Researcher: The target is a bacterial iron-only hydrogenase system regulator: MRRIAVIGAILEKPGVSQKAFNDTISSFKGIVKGRMGIPVAEEDLAVISITLQGDLDEINALTGKLGNLPGVTVRTAVSSDLKAGGA

The starting binder is a nanobody, numbered sequentially along its chain: QVQLQESGGGLVQPGGSLRLSCAASGFTVGDYLMSWVRQAPGEGREWVSYIGSDSTKTYYARSVKGRFTIARDNVKNTLYLLMDSLKSDDTAVYYCARQGVDEETKEIEIHWGQGTQVTVSS

Here is the predicted structure of the unmutated complex.
Amino acid sequence: MRRIAVIGAILEKPGVSQKAFNDTISSFKGIVKGRMGIPVAEEDLAVISITLQGDLDEINALTGKLGNLPGVTVRTAVSSDLKAGGA
Amino acid sequence: QVQLQESGGGLVQPGGSLRLSCAASGFTVGDYLMSWVRQAPGEGREWVSYIGSDSTKTYYARSVKGRFTIARDNVKNTLYLLMDSLKSDDTAVYYCARQGVDEETKEIEIHWGQGTQVTVSS
């Protein structure tokens, strides 16, 4: 099943999980369409959004892995099922 | 109602084997990404293995690749983890998880089981 999704992630004390977060995303680079990050250094936070397009199983797996990292909170919004359009 | 119940954990010697089961109700295991996740004492959770909604897509953490096998029985609606060549580092609580989209919220949700303890000790 192919979907469009966006992961919204907040990393508290990002130095703790930053490497693992980036490594995890790299292992799913086939579905990553773009990412944007804004550091909030005075609060020791980072805010990252990731746009995905691809297989729902991979979107699910990436969401679970990121959300299980220390200090990382994620929510992933997913489009309706993508249909084959006209040619 | 989604329910997941793990079983098959226990005490085993290094080099031994265990077979974990996760009985599912309220949904069909073949329709979802199903995962095994473990948590050792004082540590974060580690994604050990997952199997995709079609049974041909599997993942294993490097720490368990070649030793663990994930499988699904759609007739019994049960997820399995066959663990061979167990090491002391495999000691943890093992959780079964279902990952999927909640079609009302349009967000991915994870449903967790209660966990089953695996202890590898001589």

Modeller: All structures and outcomes here are computed predictions, not measurements.

Researcher: Do the binder swaps Leu33 to Tyr and Lys106 to Val do anything to binding at all?

Modeller: Yes, they greatly weaken predicted binding. In the parent, the best design so far, Leu33 in CDR1 rests against the target's helical Asp57, Asn60 and Ala61, while Lys106 in CDR3 pairs backbones with target Val78. The candidate has no reliable pose, though a tyrosine could crowd that helix.

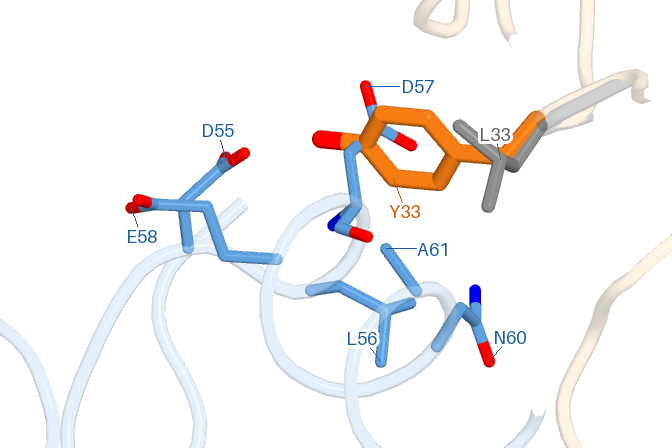
Binder Leu33 to Tyr, overlaid on the parent's pose near target Asp57, Asn60 and Ala61, with the old side chain gray, the new orange and the target blue. Each close-up shows one of several predicted models, with close polar atoms joined by dashes; the text goes by what most predictions agree on, which may be fewer bonds.

Researcher: Tell me whether Tyr50 to Phe with Ser53 to Thr affects binding.

Modeller: It seems to: predicted binding weakens. In the parent's CDR2, Tyr50 touches target Ala61 and Ser53 hydrogen-bonds to target Asp57. The swaps only remove a hydroxyl and add a methyl, but without a trustworthy pose, the cause stays unclear.

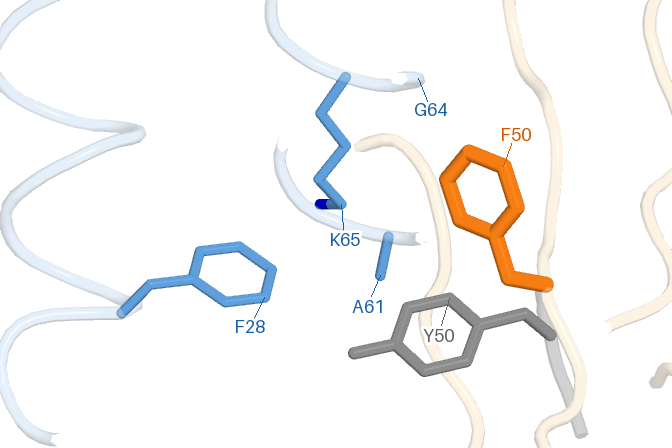
Binder Tyr50 to Phe, beside target Phe28, Ala61 and Lys65.

Researcher: Is Gln99 to Ser with Lys106 to Val an improvement?

Modeller: No, modelled binding is about the same. In CDR3, serine still touches target Asn60 but loses glutamine's hydrogen bond to its backbone, and binder Glu103 loses its salt bridge to target Arg3. Valine keeps the backbone bond to target Val78, which suggests that Tyr33 is the first candidate's problem.

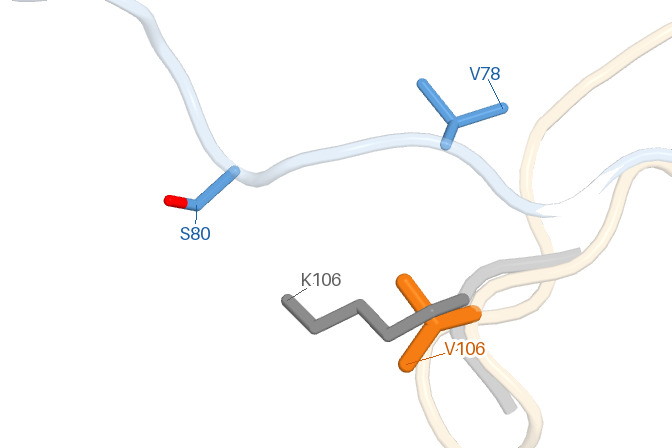
Binder Lys106 to Val, beside target Val78 and Ser80.

Researcher: Would taking Lys106 to Glu and Glu107 to Asn improve our hit?

Modeller: No, it is a large predicted setback, with no dependable pose. The parent's Glu107 forms a salt bridge with Arg75 and touches Thr76 on the target's strand. Asparagine lacks that charge and the other swap reverses one, but their effects cannot be separated.

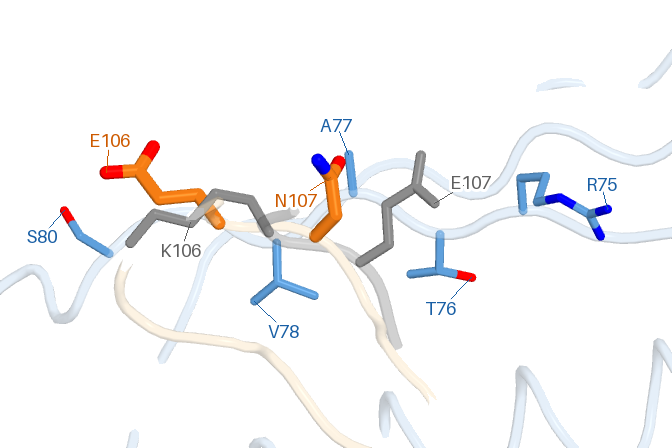
Binder Lys106 to Glu and Glu107 to Asn, along target Arg75 through Val78.

Researcher: Do Tyr50 to Trp and Gly52 to Tyr change binding at all?

Modeller: Yes, they are expected to weaken it. The parent's Tyr50 lies against target Ala61, and Gly52 just grazes target Asp57. Two larger side chains close together in CDR2 may compete for room, though the candidate's placement is uncertain.

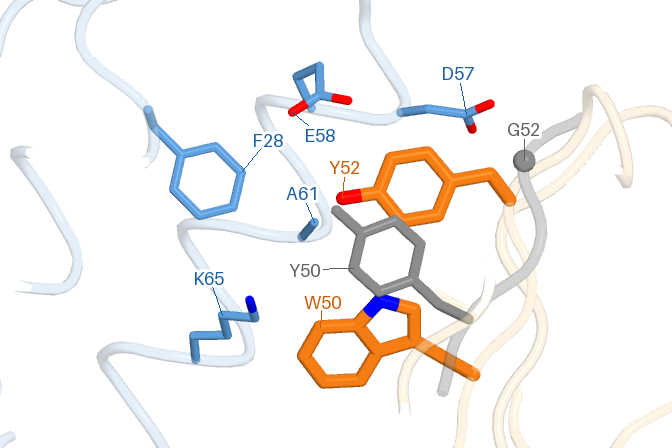
Binder Tyr50 to Trp and Gly52 to Tyr, near target Asp57, Glu58 and Ala61.

Researcher: Tell me whether Glu103 to Trp with Ile108 to Gln matters.

Modeller: It seems to: computed binding weakens sharply, and no convincing pose emerges. The parent's Glu103 pairs with target Arg3. Its Ile108, also in CDR3, nestles among target Ile59, Asn60, Thr63, Thr76 and Val78, bonding to Thr76 backbone to backbone. A polar amide probably suits that largely nonpolar patch poorly, though removing Glu103's charge may contribute.

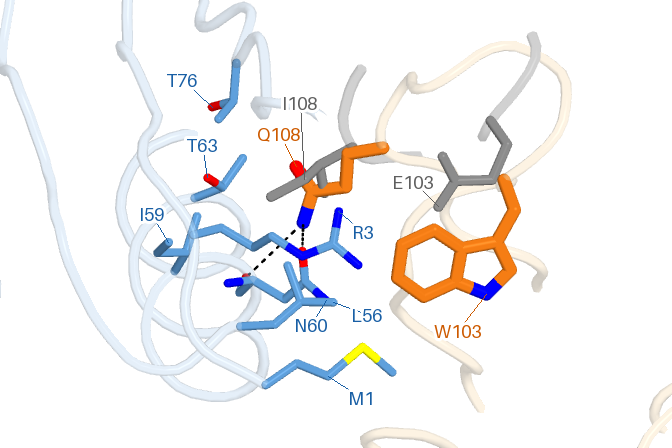
Binder Ile108 to Gln and Glu103 to Trp, with target Arg3, Ile59, Thr63 and Thr76.

Researcher: Does Leu33 to Ile with Ser53 to Pro represent an improvement?

Modeller: No, a large predicted regression, without a reliable pose. Both parent residues contact target Asp57. Proline has neither serine's hydroxyl nor a backbone NH to donate, and isoleucine branches nearer the backbone than leucine, so either could spoil the fit.

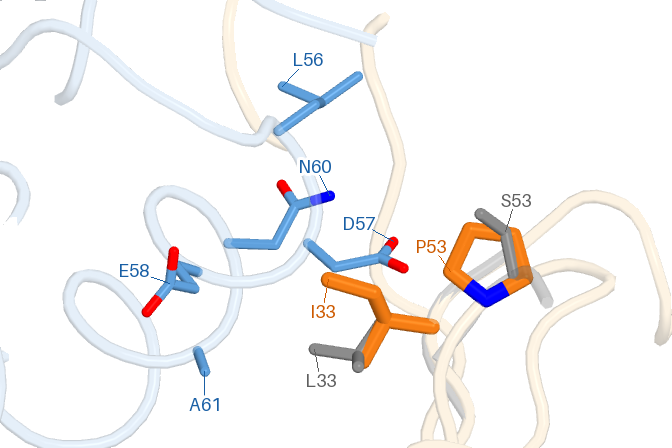
Binder Leu33 to Ile and Ser53 to Pro, overlaid on the parent's pose near target Asp57, Asn60 and Ala61.

Researcher: Would Tyr50 to Met with Ser53 to His give us a better hit?

Modeller: No, it is predicted to be a lateral change, so the parent stays. Flexible methionine reaches target Ala61, Gly64 and Lys65, and histidine preserves the hydrogen bonding to target Asp57. Changes elsewhere may cancel out: binder Tyr59, for example, gains contact with target Phe28 and Ala61 but loses its hydrogen bond to Lys65.

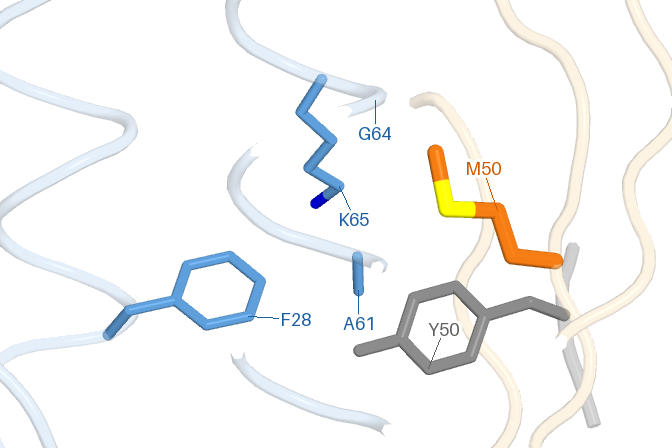
Binder Tyr50 to Met, beside target Ala61, Gly64 and Lys65.

Researcher: Do Gly52 to Tyr and Gln99 to His do anything to binding?

Modeller: Yes, they strengthen predicted binding, and this candidate becomes the parent. Tyr52 lies against target Asp57 and Glu58, where glycine offers almost nothing. His99 still touches target Asn60, without glutamine's hydrogen bond. The added ring surface is a plausible reason, but neither swap appears alone, and Tyr52 fares worse alongside Trp50.

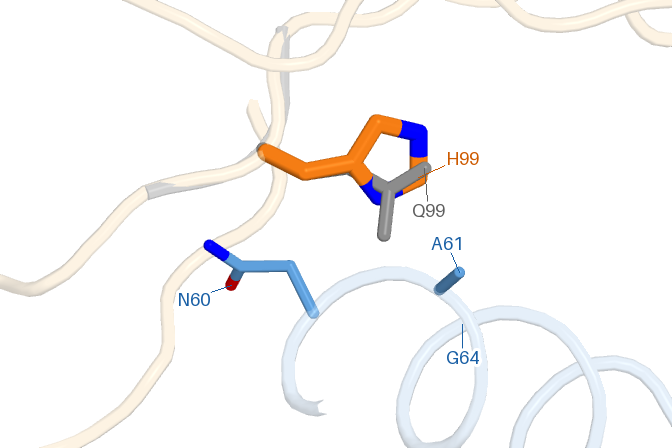
Binder Gln99 to His, near target Asn60, Ala61 and Gly64.

Researcher: Tell me whether His99 to Tyr with Ile108 to Tyr affects binding.

Modeller: It seems to: modelled binding falls steeply, leaving no credible pose. The parent's His99 and Ile108 both touch target Asn60, with Ile108 lodged between the target's helix and strand. A tyrosine may be too bulky for that space.

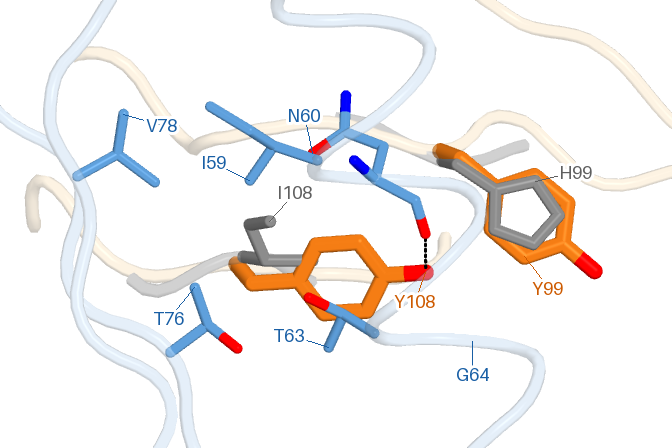
Binder Ile108 to Tyr and His99 to Tyr, among target Ile59, Asn60, Thr63 and Val78.

Researcher: Is His99 to Tyr an improvement when paired with Lys106 to Gly?

Modeller: No, a predicted regression. Tyr99 keeps contact with target Asn60 and adds Gly64, while Gly106 retains the backbone bond to target Val78, so the contacts don't explain it. Glycine might make the loop too flexible.

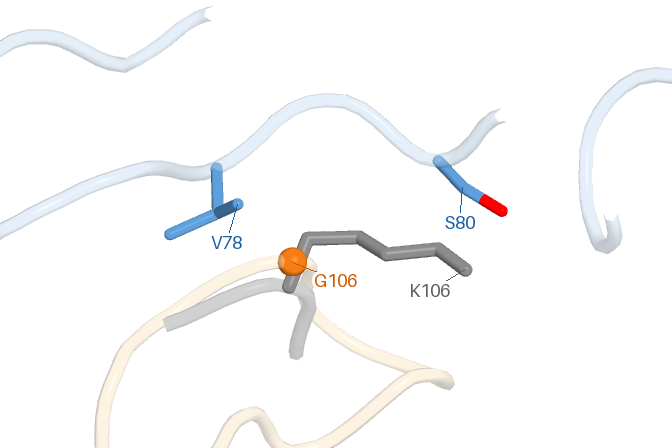
Binder Lys106 to Gly, beside target Val78 and Ser80.

Researcher: Would Leu33 to Pro with Tyr50 to Leu improve on the parent?

Modeller: No, the prediction is a severe setback with an uncertain pose. In the parent, both residues touch target Ala61, and Leu33 also meets target Asp57. Proline could distort CDR1, and leucine may cover the helix less well than tyrosine.

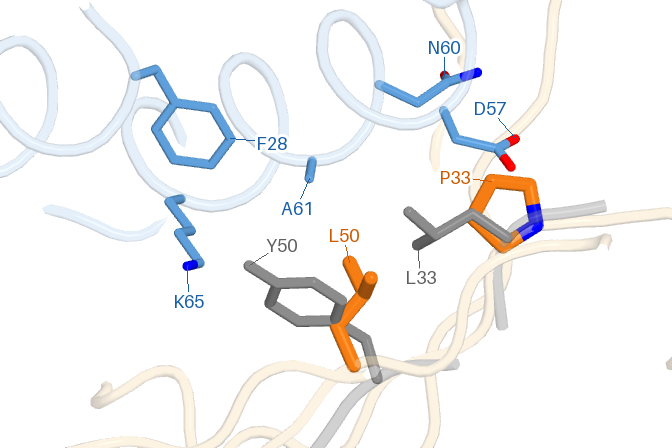
Binder Leu33 to Pro and Tyr50 to Leu, near target Asp57, Asn60 and Ala61.

Researcher: Do Lys106 to Asn and Glu107 to Leu have any effect?

Modeller: Yes, computed binding strengthens, and both are carried forward. Asn106 keeps the backbone bond to target Val78. Leu107 trades the salt bridge with target Arg75 for nonpolar contact with Ala77, and binder framework Arg45 gains a backbone hydrogen bond with target Asn68. That salt bridge therefore looks dispensable, and covering Ala77 may help.

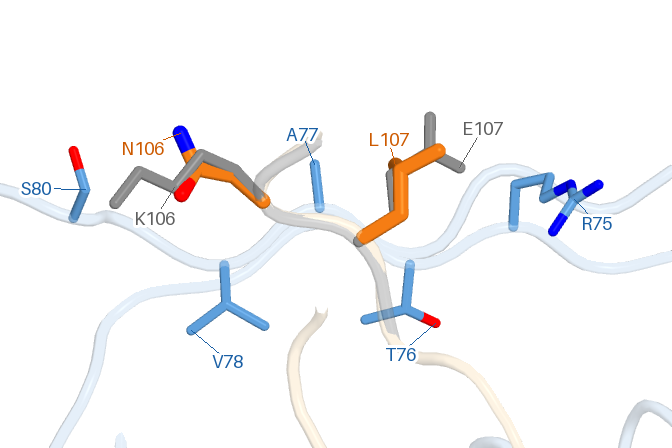
Binder Lys106 to Asn and Glu107 to Leu, along target Arg75, Ala77 and Val78.

Researcher: Tell me whether Thr56 to Asp with Thr58 to Ser affects binding.

Modeller: It seems to: predicted binding improves, making this the parent. Neither CDR2 position touches the target consistently, before or after, so the effect may be indirect. Binder Tyr50 gains contact with target Lys65, while binder Arg45 loses its backbone bond with target Asn68 and binder Lys57 loses a salt bridge to target Glu58. These shifts offer no clear explanation.

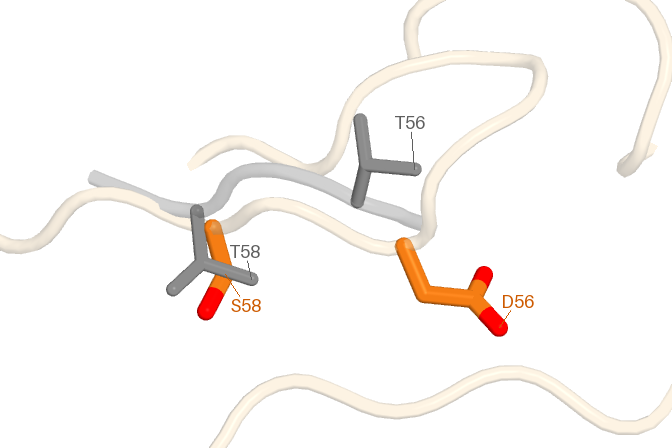
Binder Thr56 to Asp and Thr58 to Ser, with the old binder overlaid on the new pose and no target residue near enough to draw.

Researcher: Does Gly100 to Glu with Ile108 to Asp represent an improvement?

Modeller: No, a major regression in the prediction, with no dependable pose. The parent's Gly100 only brushes target Asn60, while Ile108 sits against target Ile59 and Val78. Burying a carboxylate there would probably be costly, and glutamate at 100 could also disturb CDR3.

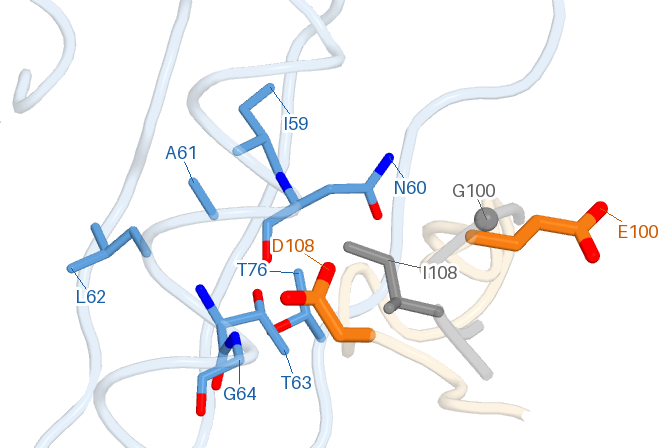
Binder Ile108 to Asp and Gly100 to Glu, overlaid on the parent's pose near target Ile59, Asn60 and Thr63.

Researcher: Would adopting Ser53 to Asp and Gly100 to Ser improve our hit?

Modeller: No, it is a large computed setback. Where Ser53 hydrogen-bonds to target Asp57, aspartate puts one negative charge close to another. Ser100, like glycine, hardly reaches target Asn60. Repulsion is the likeliest reading, although losing glycine might alter the loop.

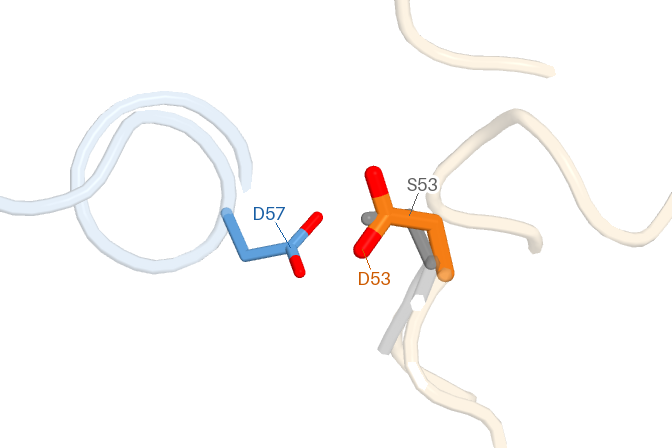
Binder Ser53 to Asp, beside target Asp57.

Researcher: Do Tyr50 to Ala and Tyr52 to His make any difference?

Modeller: Yes, they weaken modelled binding. Ala50 loses tyrosine's contacts with target Ala61 and Lys65. His52 touches and hydrogen-bonds to target Asp57 but leaves Glu58, which regains its salt bridge with binder Lys57. The new polar contacts apparently don't repay the lost packing.

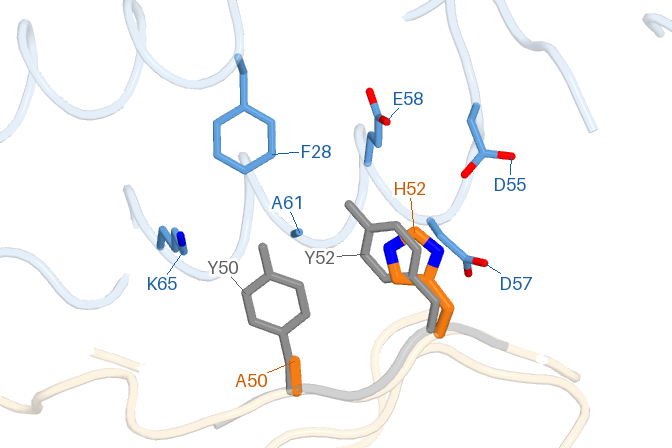
Binder Tyr52 to His and Tyr50 to Ala, near target Asp57, Glu58, Ala61 and Lys65.

Researcher: Tell me whether Leu33 to Asn with Leu107 to Ile changes binding.

Modeller: It seems to: predicted binding is far weaker, and the pose is unresolved. The parent's Leu33 covers target Asp57, Asn60 and Ala61, and Leu107 covers target Ala77. Asparagine's polarity may undermine the helix contact, but isoleucine's different branching could matter too.

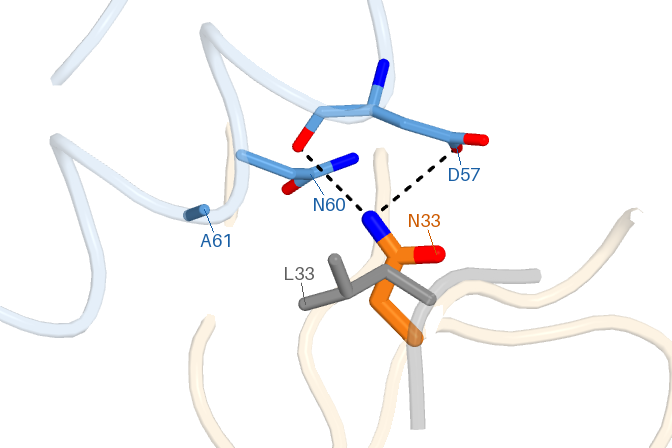
Binder Leu33 to Asn, beside target Asp57, Asn60 and Ala61.

Researcher: Is Tyr50 to Arg with Gly100 to Arg an improvement?

Modeller: No, a steep predicted regression. Arg50 touches target Phe28 and Ala61 but brings positive charge near Lys65, which probably repels it. Arg100 scarcely meets target Asn60, adding bulk and charge with little contact in return.

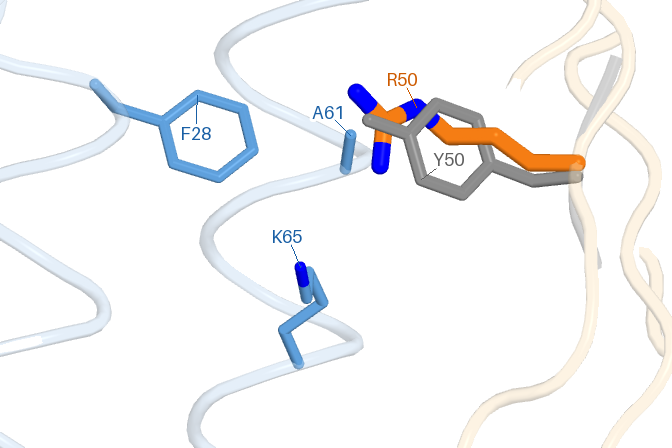
Binder Tyr50 to Arg, near target Phe28, Ala61 and Lys65.

Researcher: Which design is best overall?

Modeller: The one carrying Gly52 to Tyr, Thr56 to Asp, Thr58 to Ser, Gln99 to His, Lys106 to Asn and Glu107 to Leu. Its predicted binding is far better than the starting design's, with moderate confidence in the interface.

Its sequence is: QVQLQESGGGLVQPGGSLRLSCAASGFTVGDYLMSWVRQAPGEGREWVSYIYSDSDKSYYARSVKGRFTIARDNVKNTLYLLMDSLKSDDTAVYYCARHGVDEETNLIEIHWGQGTQVTVSS

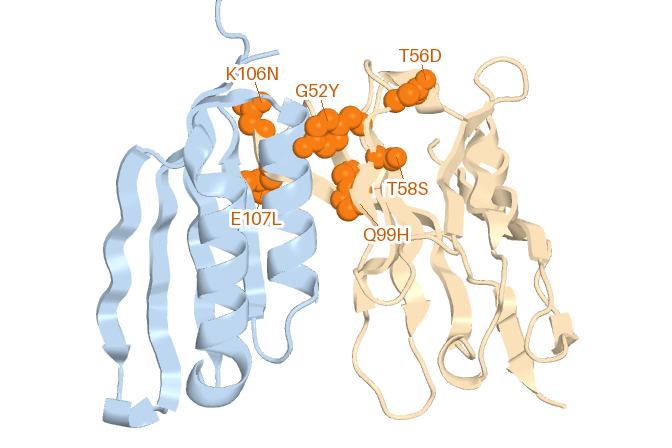
The final complex, with the target pale blue, the binder pale orange and side chains that differ from the start as orange spheres.

Researcher: What does this target want from a binder?

Modeller: The predictions favor a binder that covers the target's helix from Asp57 to Asn68 and pairs backbones with its strand at Thr76 and Val78. Between them, they favor a compact, nonpolar isoleucine at binder position 108. Along the strand, binder position 106 bonds through its backbone and accepts several side chains, with Asn106 and Leu107 the best pairing seen.

Against the helix, they favor the binder's aliphatic Leu33, a large uncharged side chain such as tyrosine or methionine at 50, Tyr52 together with His99, and a hydrogen-bond donor at 53 for target Asp57. Binder Asp56 and Ser58 help as a pair without steady contact.

They disfavor negative charge at binder 53, positive charge at 50, proline at 33 or 53, polar or aromatic replacements at 108, and replacing Gly100. Because the swaps all come in pairs, each single-position preference remains an inference.